# Designing a nanobody against an acyl-CoA synthetase

The target is an acyl-CoA synthetase from Alphaproteobacteria, possibly just one domain of it.

Target sequence: MAKLHELAKVIRSKNAGALLLTLDIMFDNEEAYRTVFDSGVLSPRKIASLYNLSDNQVEIIAFEVALAIKITIPRHTTAGSPGDSDVYGAQQHAPLLDLEITSG

Starting nanobody, numbered sequentially along the chain: QVQLVESGGGSVQAGGSLRLSCAASGNIDDLLFMGWFRQGPGKEREGVASILTLLGITYYTDSVKGRFTISQDNAKNTIYLQMNSLKPEDTAMYFCAGIDDLTSGPLRPEDYDYWGRGTQVTVSS

Backbone model:
């Protein structure tokens, strides 16, 4: 029983255009990648629950060669205002940090 | 935007060494992969070596394994290609490239968005 941030080396969020957000989960070893991926915890249903979305709004793609998982979701509407800073609001990946990884 | 500037190319005799550098500037915090690609006369551009910048994972085409080493500086805005035991077949224009997204093909030129202008490497017999 481990939390996602304890297994992943990098968890980050990034804008994908004006309307979408990507969440990158990256591992520095194959065992950690397999543990998280094979657990099934990173599913459309689970992500939709964490981000208050519908299942069909969540896309999850695995990049096995890079030991990484990419999640794409609609951005909670933050207008591209001059004051819009994602740095301290870069808690877009925060709901993922304490996600518990259980064998599935 | 990301700008990539290569340096370190030149002429060397077979068996010699060269070290290429690629300096990245602009929005470089977004780069996930950087790498070296080459194009010989009358040939298609091919991947040589690349690095997943945040984690330091490296990828090499088979023909350069054991001879070439990709590395990066501590600030992760410069990558290097140490080329040892050079052969005439290594003669090519060498390009630095980068991409700000995940890829399943770290050595596929078509997956890279940002490109330098290239530096010529010529290896004489």
């Amino acid at each position: 029983m481990a939390k996602l941030h304890e297994l992943a080396k990098v968890i980050r969020s990034k804008n994908a255009g004006a309307l979408l957000l990507t969440l990158d989960i990256m591992f520095d070893n194959e065992e950690a990648y397999r543990t998280v991926f094979d657990s099934g915890v990173l599913s459309p249903r689970k992500i939709a629950s964490l981000y208050n979305l519908s299942d069909n709004q969540v896309e999850i793609i695995a990049f096995e060669v890079a030991l990484a998982i990419k999640i794409t979701i609609p951005r909670h509407t933050t207008a591209g205002s001059p004051g819009d800073s994602d740095v301290y609001g870069a808690q877009q990946h925060a709901p993922l940090l304490d996600l518990e990884i259980t064998s599935g | 935007q990301v700008q990539l500037v290569e340096s370190g190319g030149g002429s060397v005799q077979a068996g010699g060494s060269l070290r290429l550098s690629c300096a990245a500037s602009g929005n470089i915090d977004d780069l996930l992969f950087m790498g070296w690609f080459r194009q010989g006369p009358g040939k298609e551009r091919e991947g040589v070596a690349s690095i997943l910048t945040l984690l330091g994972i490296t990828y090499y085409t088979d023909s350069v394994k054991g001879r070439f080493t990709i590395s990066q500086d501590n600030a992760k805005n410069t990558i290097y290609l140490q080329m040892n035991s050079l052969k005439p077949e290594d003669t090519a224009m060498y390009f630095c490239a980068g991409i700000d997204d995940l890829t399943s093909g770290p050595l596929r030129p078509e997956d890279y968005d940002y490109w330098g202008r290239g530096t010529q490497v010529t290896v004489s017999s």

Every structure here, and every verdict on whether binding rises, falls or holds, is computed rather than measured.

## 1. L54S

The binder's Leu54, in CDR2, rests against the target's Arg12 and Met26. True or false: L54S strengthens predicted binding?

False; it gets weaker. Serine only grazes Met26, the binder's Leu52 loses that methionine, and its Asp100 loses a backbone hydrogen bond to the target's Lys14. A polar hydroxyl is probably a poor partner for greasy Met26. The starting design remains the current lead.

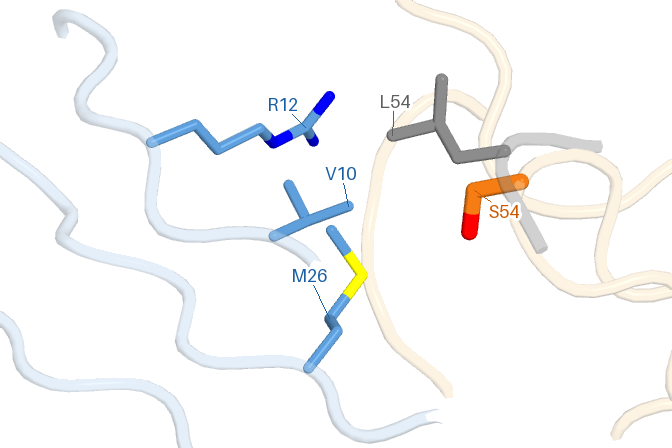
L54S near the target's Val10, Arg12 and Met26, with the old side chain gray, the new one orange and target residues blue. These views use one predicted model apiece and draw its polar contacts as dashes; some don't hold up in repeat predictions, and the text doesn't count them.

## 2. D30P + L55K + Y59V

In CDR1, Asp30 brushes the target's Arg12 and Lys14. In CDR2, Leu55 lies against the target's Lys9 and Met26, while Tyr59 contacts its Val65 and hydrogen-bonds to that backbone. Is this variant a stronger or a weaker candidate?

Far weaker, the prediction says, and no reliable binding arrangement emerges. Lys55 might repel the target's Lys9, and valine lacks tyrosine's hydroxyl, but no single mutation can be blamed.

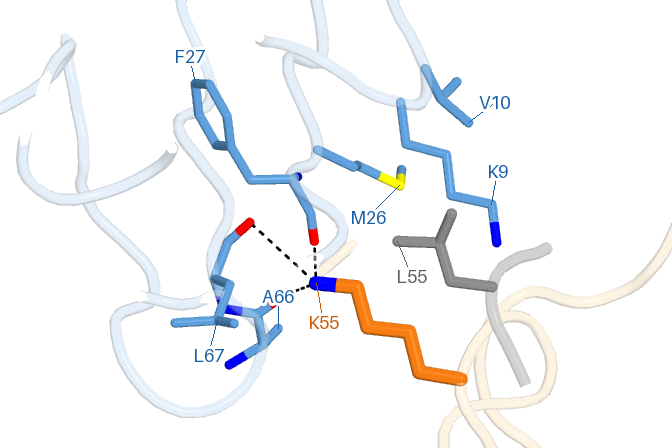
L55K with the target's Lys9, Val10, Met26 and Phe27.

## 3. S104N

Ser104, in CDR3, only skims the target's Phe63 and Val65. Would S104N be a step backward?

No, a predicted step forward. Asparagine settles against both residues and hydrogen-bonds to the target's backbone at Glu64 and Val65. Its longer, amide-tipped side chain appears to reach polar groups that serine cannot. This design becomes the current lead.

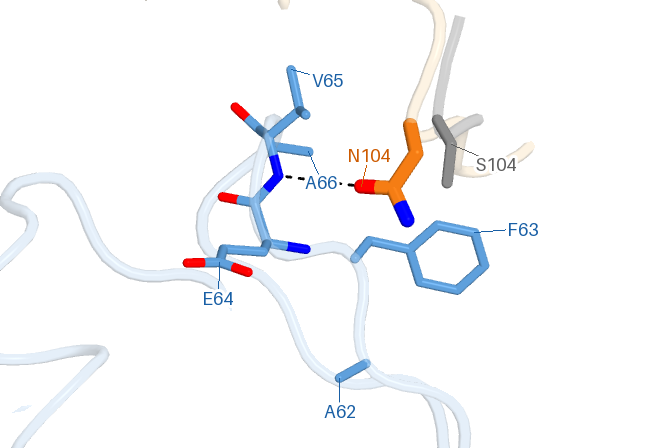
S104N beside the target's Phe63, Glu64 and Val65.

## 4. L54Y + P106I

Leu54 contacts the target's Arg12 and Met26, and CDR3's Pro106 leans on its Val65. True or false: this pair improves modelled binding?

False; it weakens. Tyr54 keeps Met26 and hydrogen-bonds to the target's Ala66 backbone, and Ile106 keeps Val65. But the binder shifts: its Leu55 trades the target's Lys9 and Met26 for Asp28, its Asn104 loses the bond to Glu64, and its Asp101 nears the target's like-charged Asp24. The shift plausibly costs more than the new bond earns.

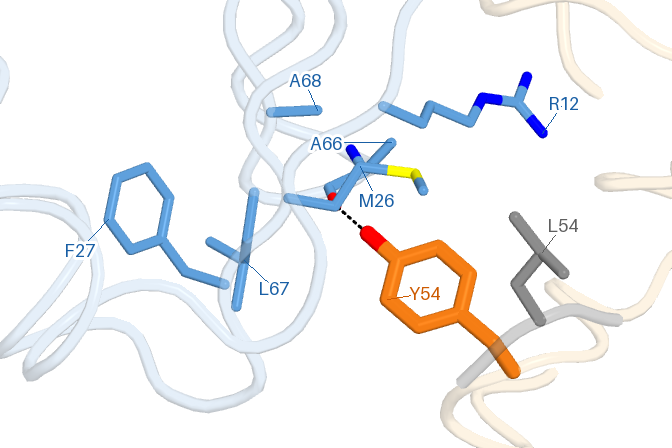
L54Y with the target's Arg12, Met26 and Ala66.

## 5. F33T + L54Y + L102Q

CDR1's Phe33 grazes the target's Ala66, Leu54 meets its Arg12 and Met26, and CDR3's Leu102 sits against its Phe63 and Ala68. Do these mutations make a stronger or a weaker candidate?

A much weaker one, by prediction. Thr33 makes no lasting contact, Tyr54 again bonds to the Ala66 backbone, and Gln102 keeps leucine's partners. Salt bridges even form from the binder's Asp30 and Asp100 to the target's Arg12 and Lys14. The contacts don't explain the drop, though a polar glutamine may sit badly on that hydrophobic patch.

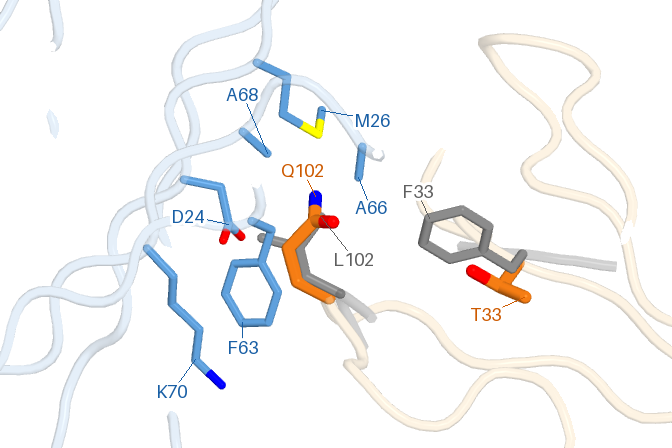
L102Q and F33T near the target's Phe63, Ala66 and Ala68.

## 6. D30Q + T103L

Asp30 has no consistent target contact in the current lead, and CDR3's Thr103 brushes the target's Phe63 and Ala66. Would this pair be a step backward?

Yes, predicted binding worsens. Neither new residue adds contact. The binder's Asp100 and Leu102 pick up the target's Arg12 and Asp24 respectively, but Asn104 lets go of Val65, hydrogen bond included, which may be the decisive loss.

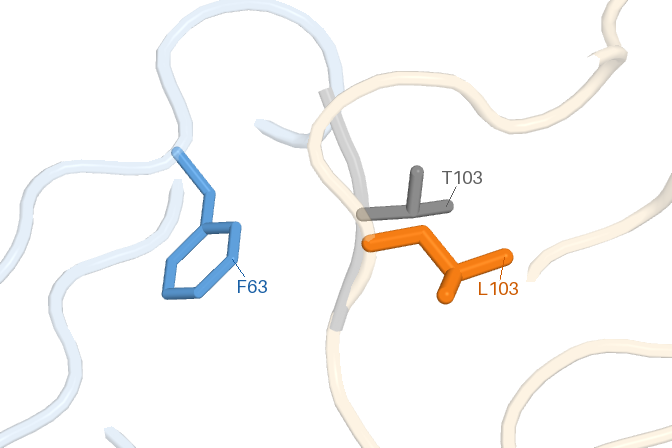
T103L next to the target's Phe63.

## 7. L32Y + L55M

CDR1's Leu32 touches the target's Met26, and Leu55 covers its Lys9, Val10 and Met26. True or false: these mutations strengthen predicted binding?

True, it improves. Tyr32 lies against the target's Lys14 and Asp24 and hydrogen-bonds to both. Met55 keeps leucine's partners and extends to the target's Phe27 and Asp28. The binder's Leu54 also moves from Met26 to Val10. A hydroxyl among charges and a flexible nonpolar chain both look well suited, though the credit can't be divided. Both enter the current lead.

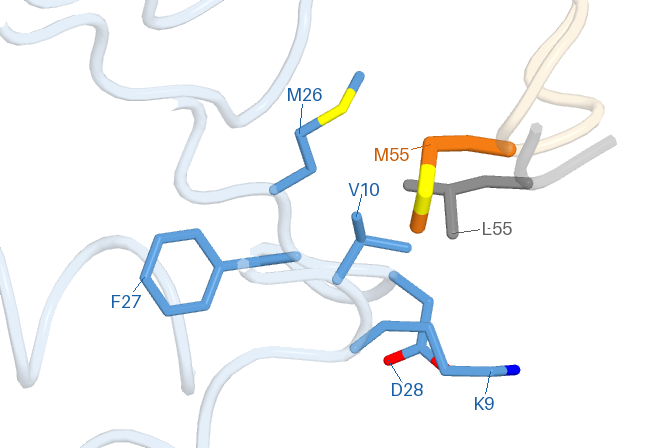
L55M along the target's Lys9, Val10, Met26, Phe27 and Asp28.

## 8. Y32L + M55D + L102F

Tyr32 bonds to the target's Lys14 and Asp24, Met55 spans its Lys9, Val10 and Met26 through Asp28, and Leu102 contacts its Phe63, Ala68 and Lys70. Is the triple mutant stronger or weaker?

Weaker, the model suggests. Phe102 spreads onto the target's Asp24 and Met26, but Leu32 merely grazes its Arg12 and Met26, and Asp55 holds only Lys9. Those losses probably outweigh anything the ring adds.

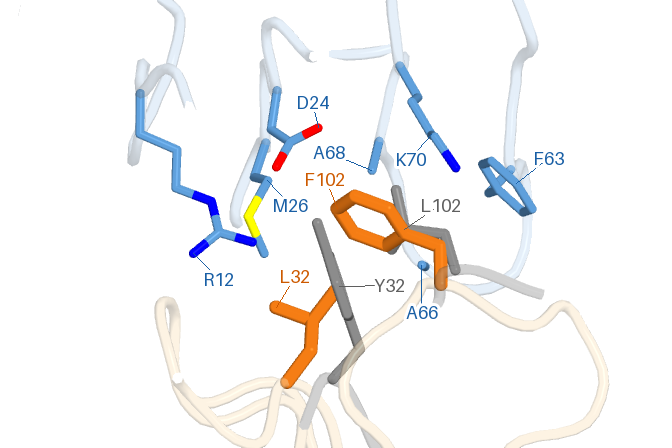
L102F and Y32L with the target's Arg12, Asp24, Met26 and Phe63.

## 9. T103Y

Thr103 makes only glancing contact with the target's Phe63 and Ala66. Would T103Y set the binder back?

Yes, predicted binding worsens sharply. Tyrosine touches the same residues just as lightly, so the contacts offer no explanation. Since leucine here was also part of a weaker design, threonine may help shape CDR3.

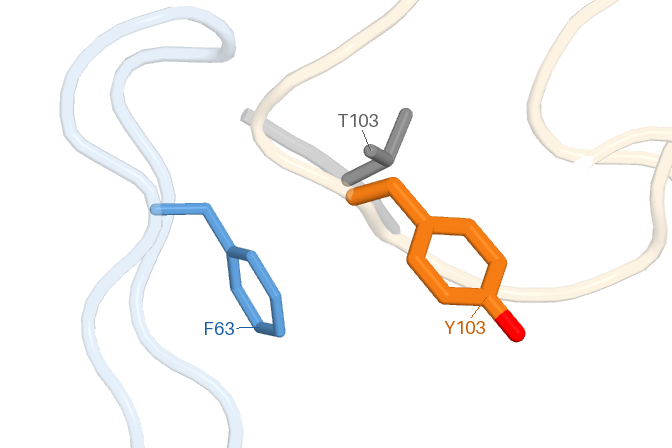
T103Y beside the target's Phe63.

## 10. L52Y + N104R

CDR2's Leu52 rests on the target's Met26 and Ala66. Asn104 contacts its Phe63 and Val65 and bonds to the Glu64 and Val65 backbone. True or false: this pair raises computed affinity?

False; it falls steeply. Tyr52 keeps leucine's partners, but Arg104 retains only Phe63, and the binder's Met55 slips off the target's Met26 and Phe27. Arginine may be too long for asparagine's backbone bonds, and the larger Tyr52 may disturb CDR2.

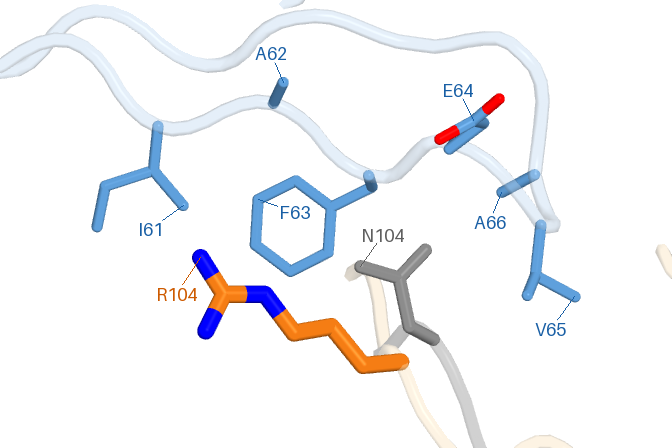
N104R near the target's Phe63, Glu64 and Val65.

## 11. Y32W + L52G + Y59R

Tyr32 bonds to the target's Lys14 and Asp24, Leu52 meets its Met26 and Ala66, and Tyr59 holds its Val65. Does replacing them give a stronger or a weaker candidate?

Far weaker, it seems: the model cannot place the binder with any certainty. Losing both tyrosine hydroxyls and a hydrophobic side chain may remove too many anchors at once.

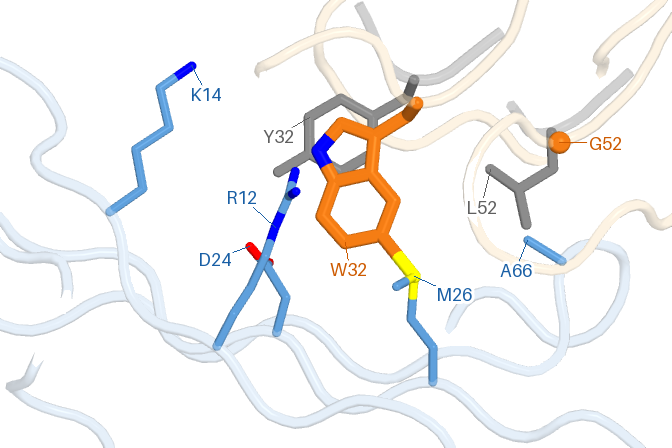
Y32W and L52G with the target's Lys14, Asp24, Met26 and Ala66.

## 12. Y32H + L52I + D101P

Tyr32 and Leu52 have those same partners, and CDR3's Asp101 forms a salt bridge with the target's Lys70. Would this combination be a step backward?

Yes, a large predicted one, again without a trustworthy complex. Proline cannot form the salt bridge and constrains the backbone, but either of the other mutations could also be responsible.

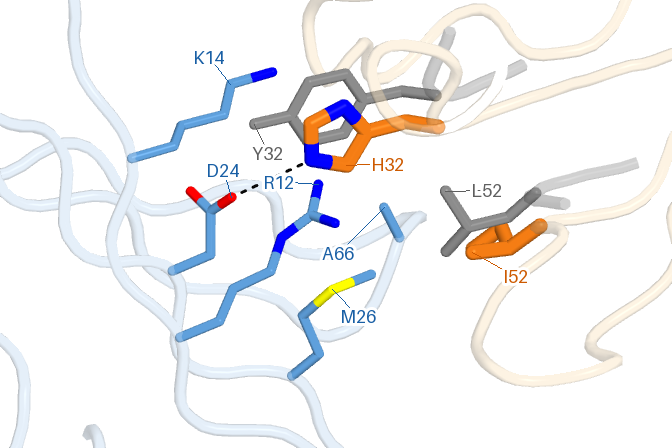
Y32H and L52I near the target's Lys14, Asp24, Met26 and Ala66.

## 13. I57R

CDR2's Ile57 lightly touches the target's Phe27, Ala66 and Leu67. True or false: I57R strengthens predicted binding?

False; it is essentially unchanged. Arginine lies along Leu67 and hydrogen-bonds to the backbone of Phe27 and Ala66. The binder's Tyr32 and Leu54 gain the target's Met26, while Leu52 loses Met26 and Ala66. Gains and losses seem to cancel, and the current lead stays.

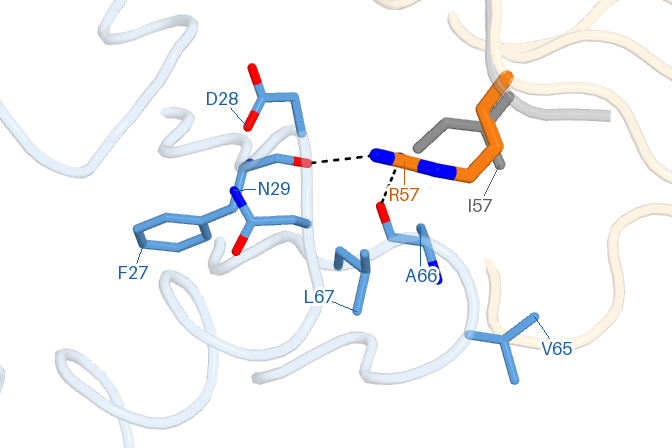
I57R among the target's Phe27, Ala66 and Leu67.

## 14. L54A + I57R + I99L

Leu54 now contacts the target's Val10 and Arg12, Ile57 skims its Phe27, Ala66 and Leu67, and CDR3's Ile99 has no regular target contact. Is this variant stronger or weaker?

Stronger, by prediction. Ala54 tucks against the target's Met26, Arg57 repeats its backbone bonds, and Leu99 stays off the interface. The binder's Asp29 gains a backbone hydrogen bond to the target's Lys14 and Tyr32 reaches Met26, although Leu52 leaves Ala66.

I57R alone was neutral, so the gain apparently needs at least one of its companions. Perhaps a small nonpolar alanine lets the loops settle. All three mutations join the current lead.

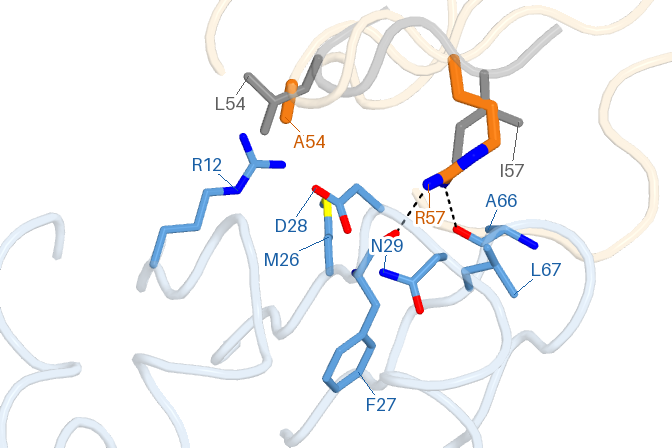
I57R and L54A with the target's Met26, Phe27, Ala66 and Leu67.

## 15. M55D

Met55 stretches across the target's Lys9, Val10, Met26, Phe27 and Asp28. Would M55D alone be a step backward?

Yes, modelled binding gets much worse. Aspartate keeps only Lys9, the binder's Ala54 loses Met26, and its Asp29 loses the bond to the target's Lys14. A short, charged side chain probably cannot cover this largely nonpolar surface, and the target's Asp28 may repel it.

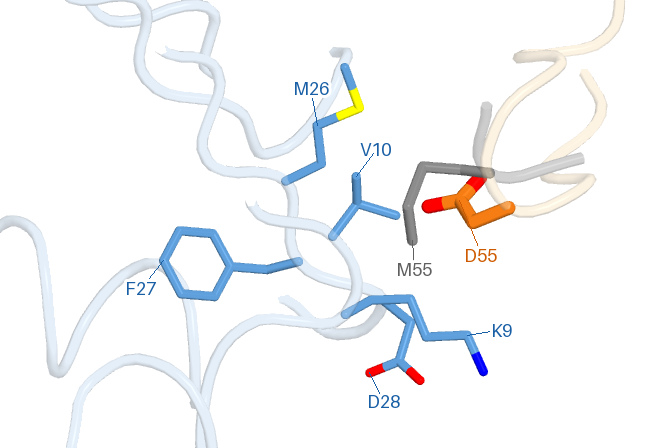
M55D with the target's Lys9, Val10, Met26, Phe27 and Asp28.

## 16. L31Q + Y32H + N104L

CDR1's Leu31 has no stable target contact. Tyr32 bonds to the target's Asp24 and rests on it and Met26, while Asn104 engages its Phe63, Glu64 and Val65. True or false: these mutations improve predicted binding?

False; it weakens. Gln31 stays out of contact, His32 keeps the hydrogen bond without the packing, and Leu104 retains only Phe63. Leucine's side chain cannot hydrogen-bond, which likely contributes alongside histidine's smaller footprint.

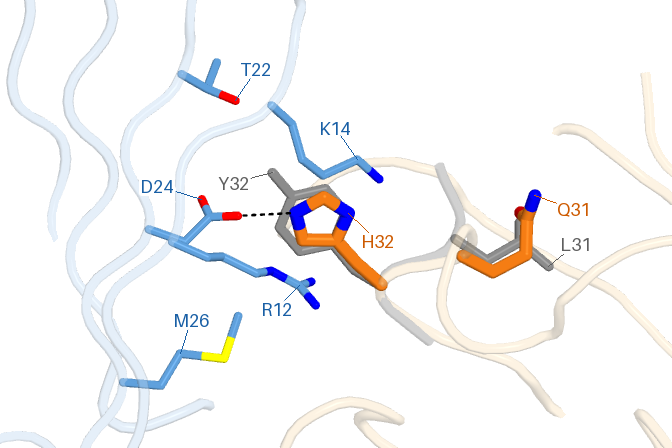
Y32H and L31Q near the target's Lys14, Asp24 and Met26.

## 17. D30N + A54L + L102G

Asp30 now makes a backbone hydrogen bond with the target's Lys14, Ala54 touches its Met26, and Leu102 sits against its Phe63 and Ala68. Is the result a stronger or a weaker candidate?

Much weaker, in the model. Leu54 reaches the target's Arg12 as well as Met26, but Gly102 hardly meets Phe63. Asn30 rests on Lys14 without the bond, and the binder's Asp29 loses its own. Both the vacated hydrophobic patch and the loosened CDR1 could be responsible.

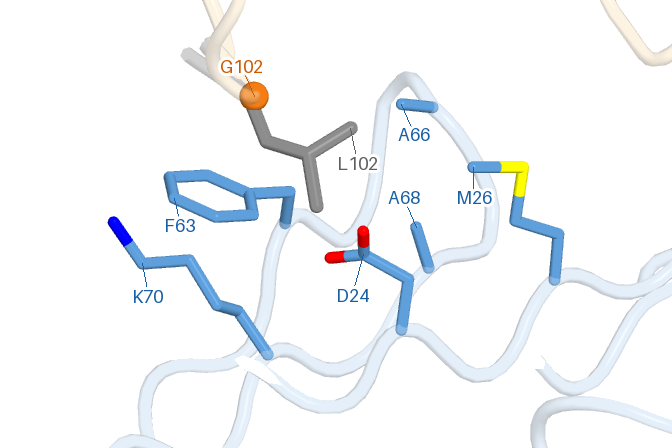
L102G with the target's Phe63, Ala68 and Lys70.

## What this target wants from a binder

Design 14 is the best overall, carrying L32Y + L54A + L55M + I57R + I99L + S104N. It is predicted to bind far better than the starting nanobody, with a confidently modelled interface.

Final sequence: QVQLVESGGGSVQAGGSLRLSCAASGNIDDLYFMGWFRQGPGKEREGVASILTAMGRTYYTDSVKGRFTISQDNAKNTIYLQMNSLKPEDTAMYFCAGLDDLTNGPLRPEDYDYWGRGTQVTVSS

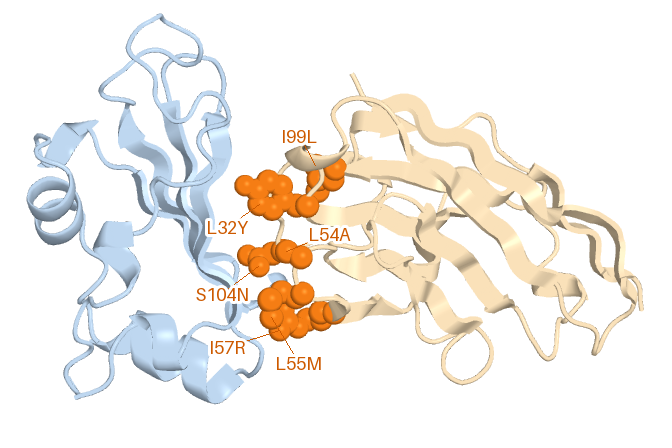
The whole final complex, with the target pale blue, the binder pale orange and side chains that differ from the start as orange spheres.

The clearest preferences in the predictions come from single mutations. Binder position 104 favors asparagine, whose amide can bond to the target's Glu64 and Val65 backbone. Position 55 favors a long nonpolar chain such as methionine, spanning the target's Lys9, Val10 and Met26 through Asp28. Position 103 is best left as threonine, despite its slight contact.

Other preferences are less certain because they rest on combined mutations. In CDR1, the predictions favor Tyr32 against the target's Asp24 and Met26, with the Asp29 and Asp30 backbone bonding to its Lys14. In CDR2, they favor a nonpolar residue at 54 beside Met26, and Tyr59 on the target's Val65. Arg57 bonds to the target's Phe27 and Ala66 backbone but brings no gain alone. In CDR3, they favor keeping Asp101 paired with the target's Lys70, hydrophobic Leu102 on its Phe63 and Ala68, and Pro106 on its Val65.

The predictions argue against serine at binder position 54, aspartate at 55 and tyrosine at 103. More tentatively, they disfavor tyrosine at 54, glycine or glutamine at 102, and arginine or leucine at 104. Added contacts can come with weaker predicted binding, so check what each mutation displaces as well as what it touches.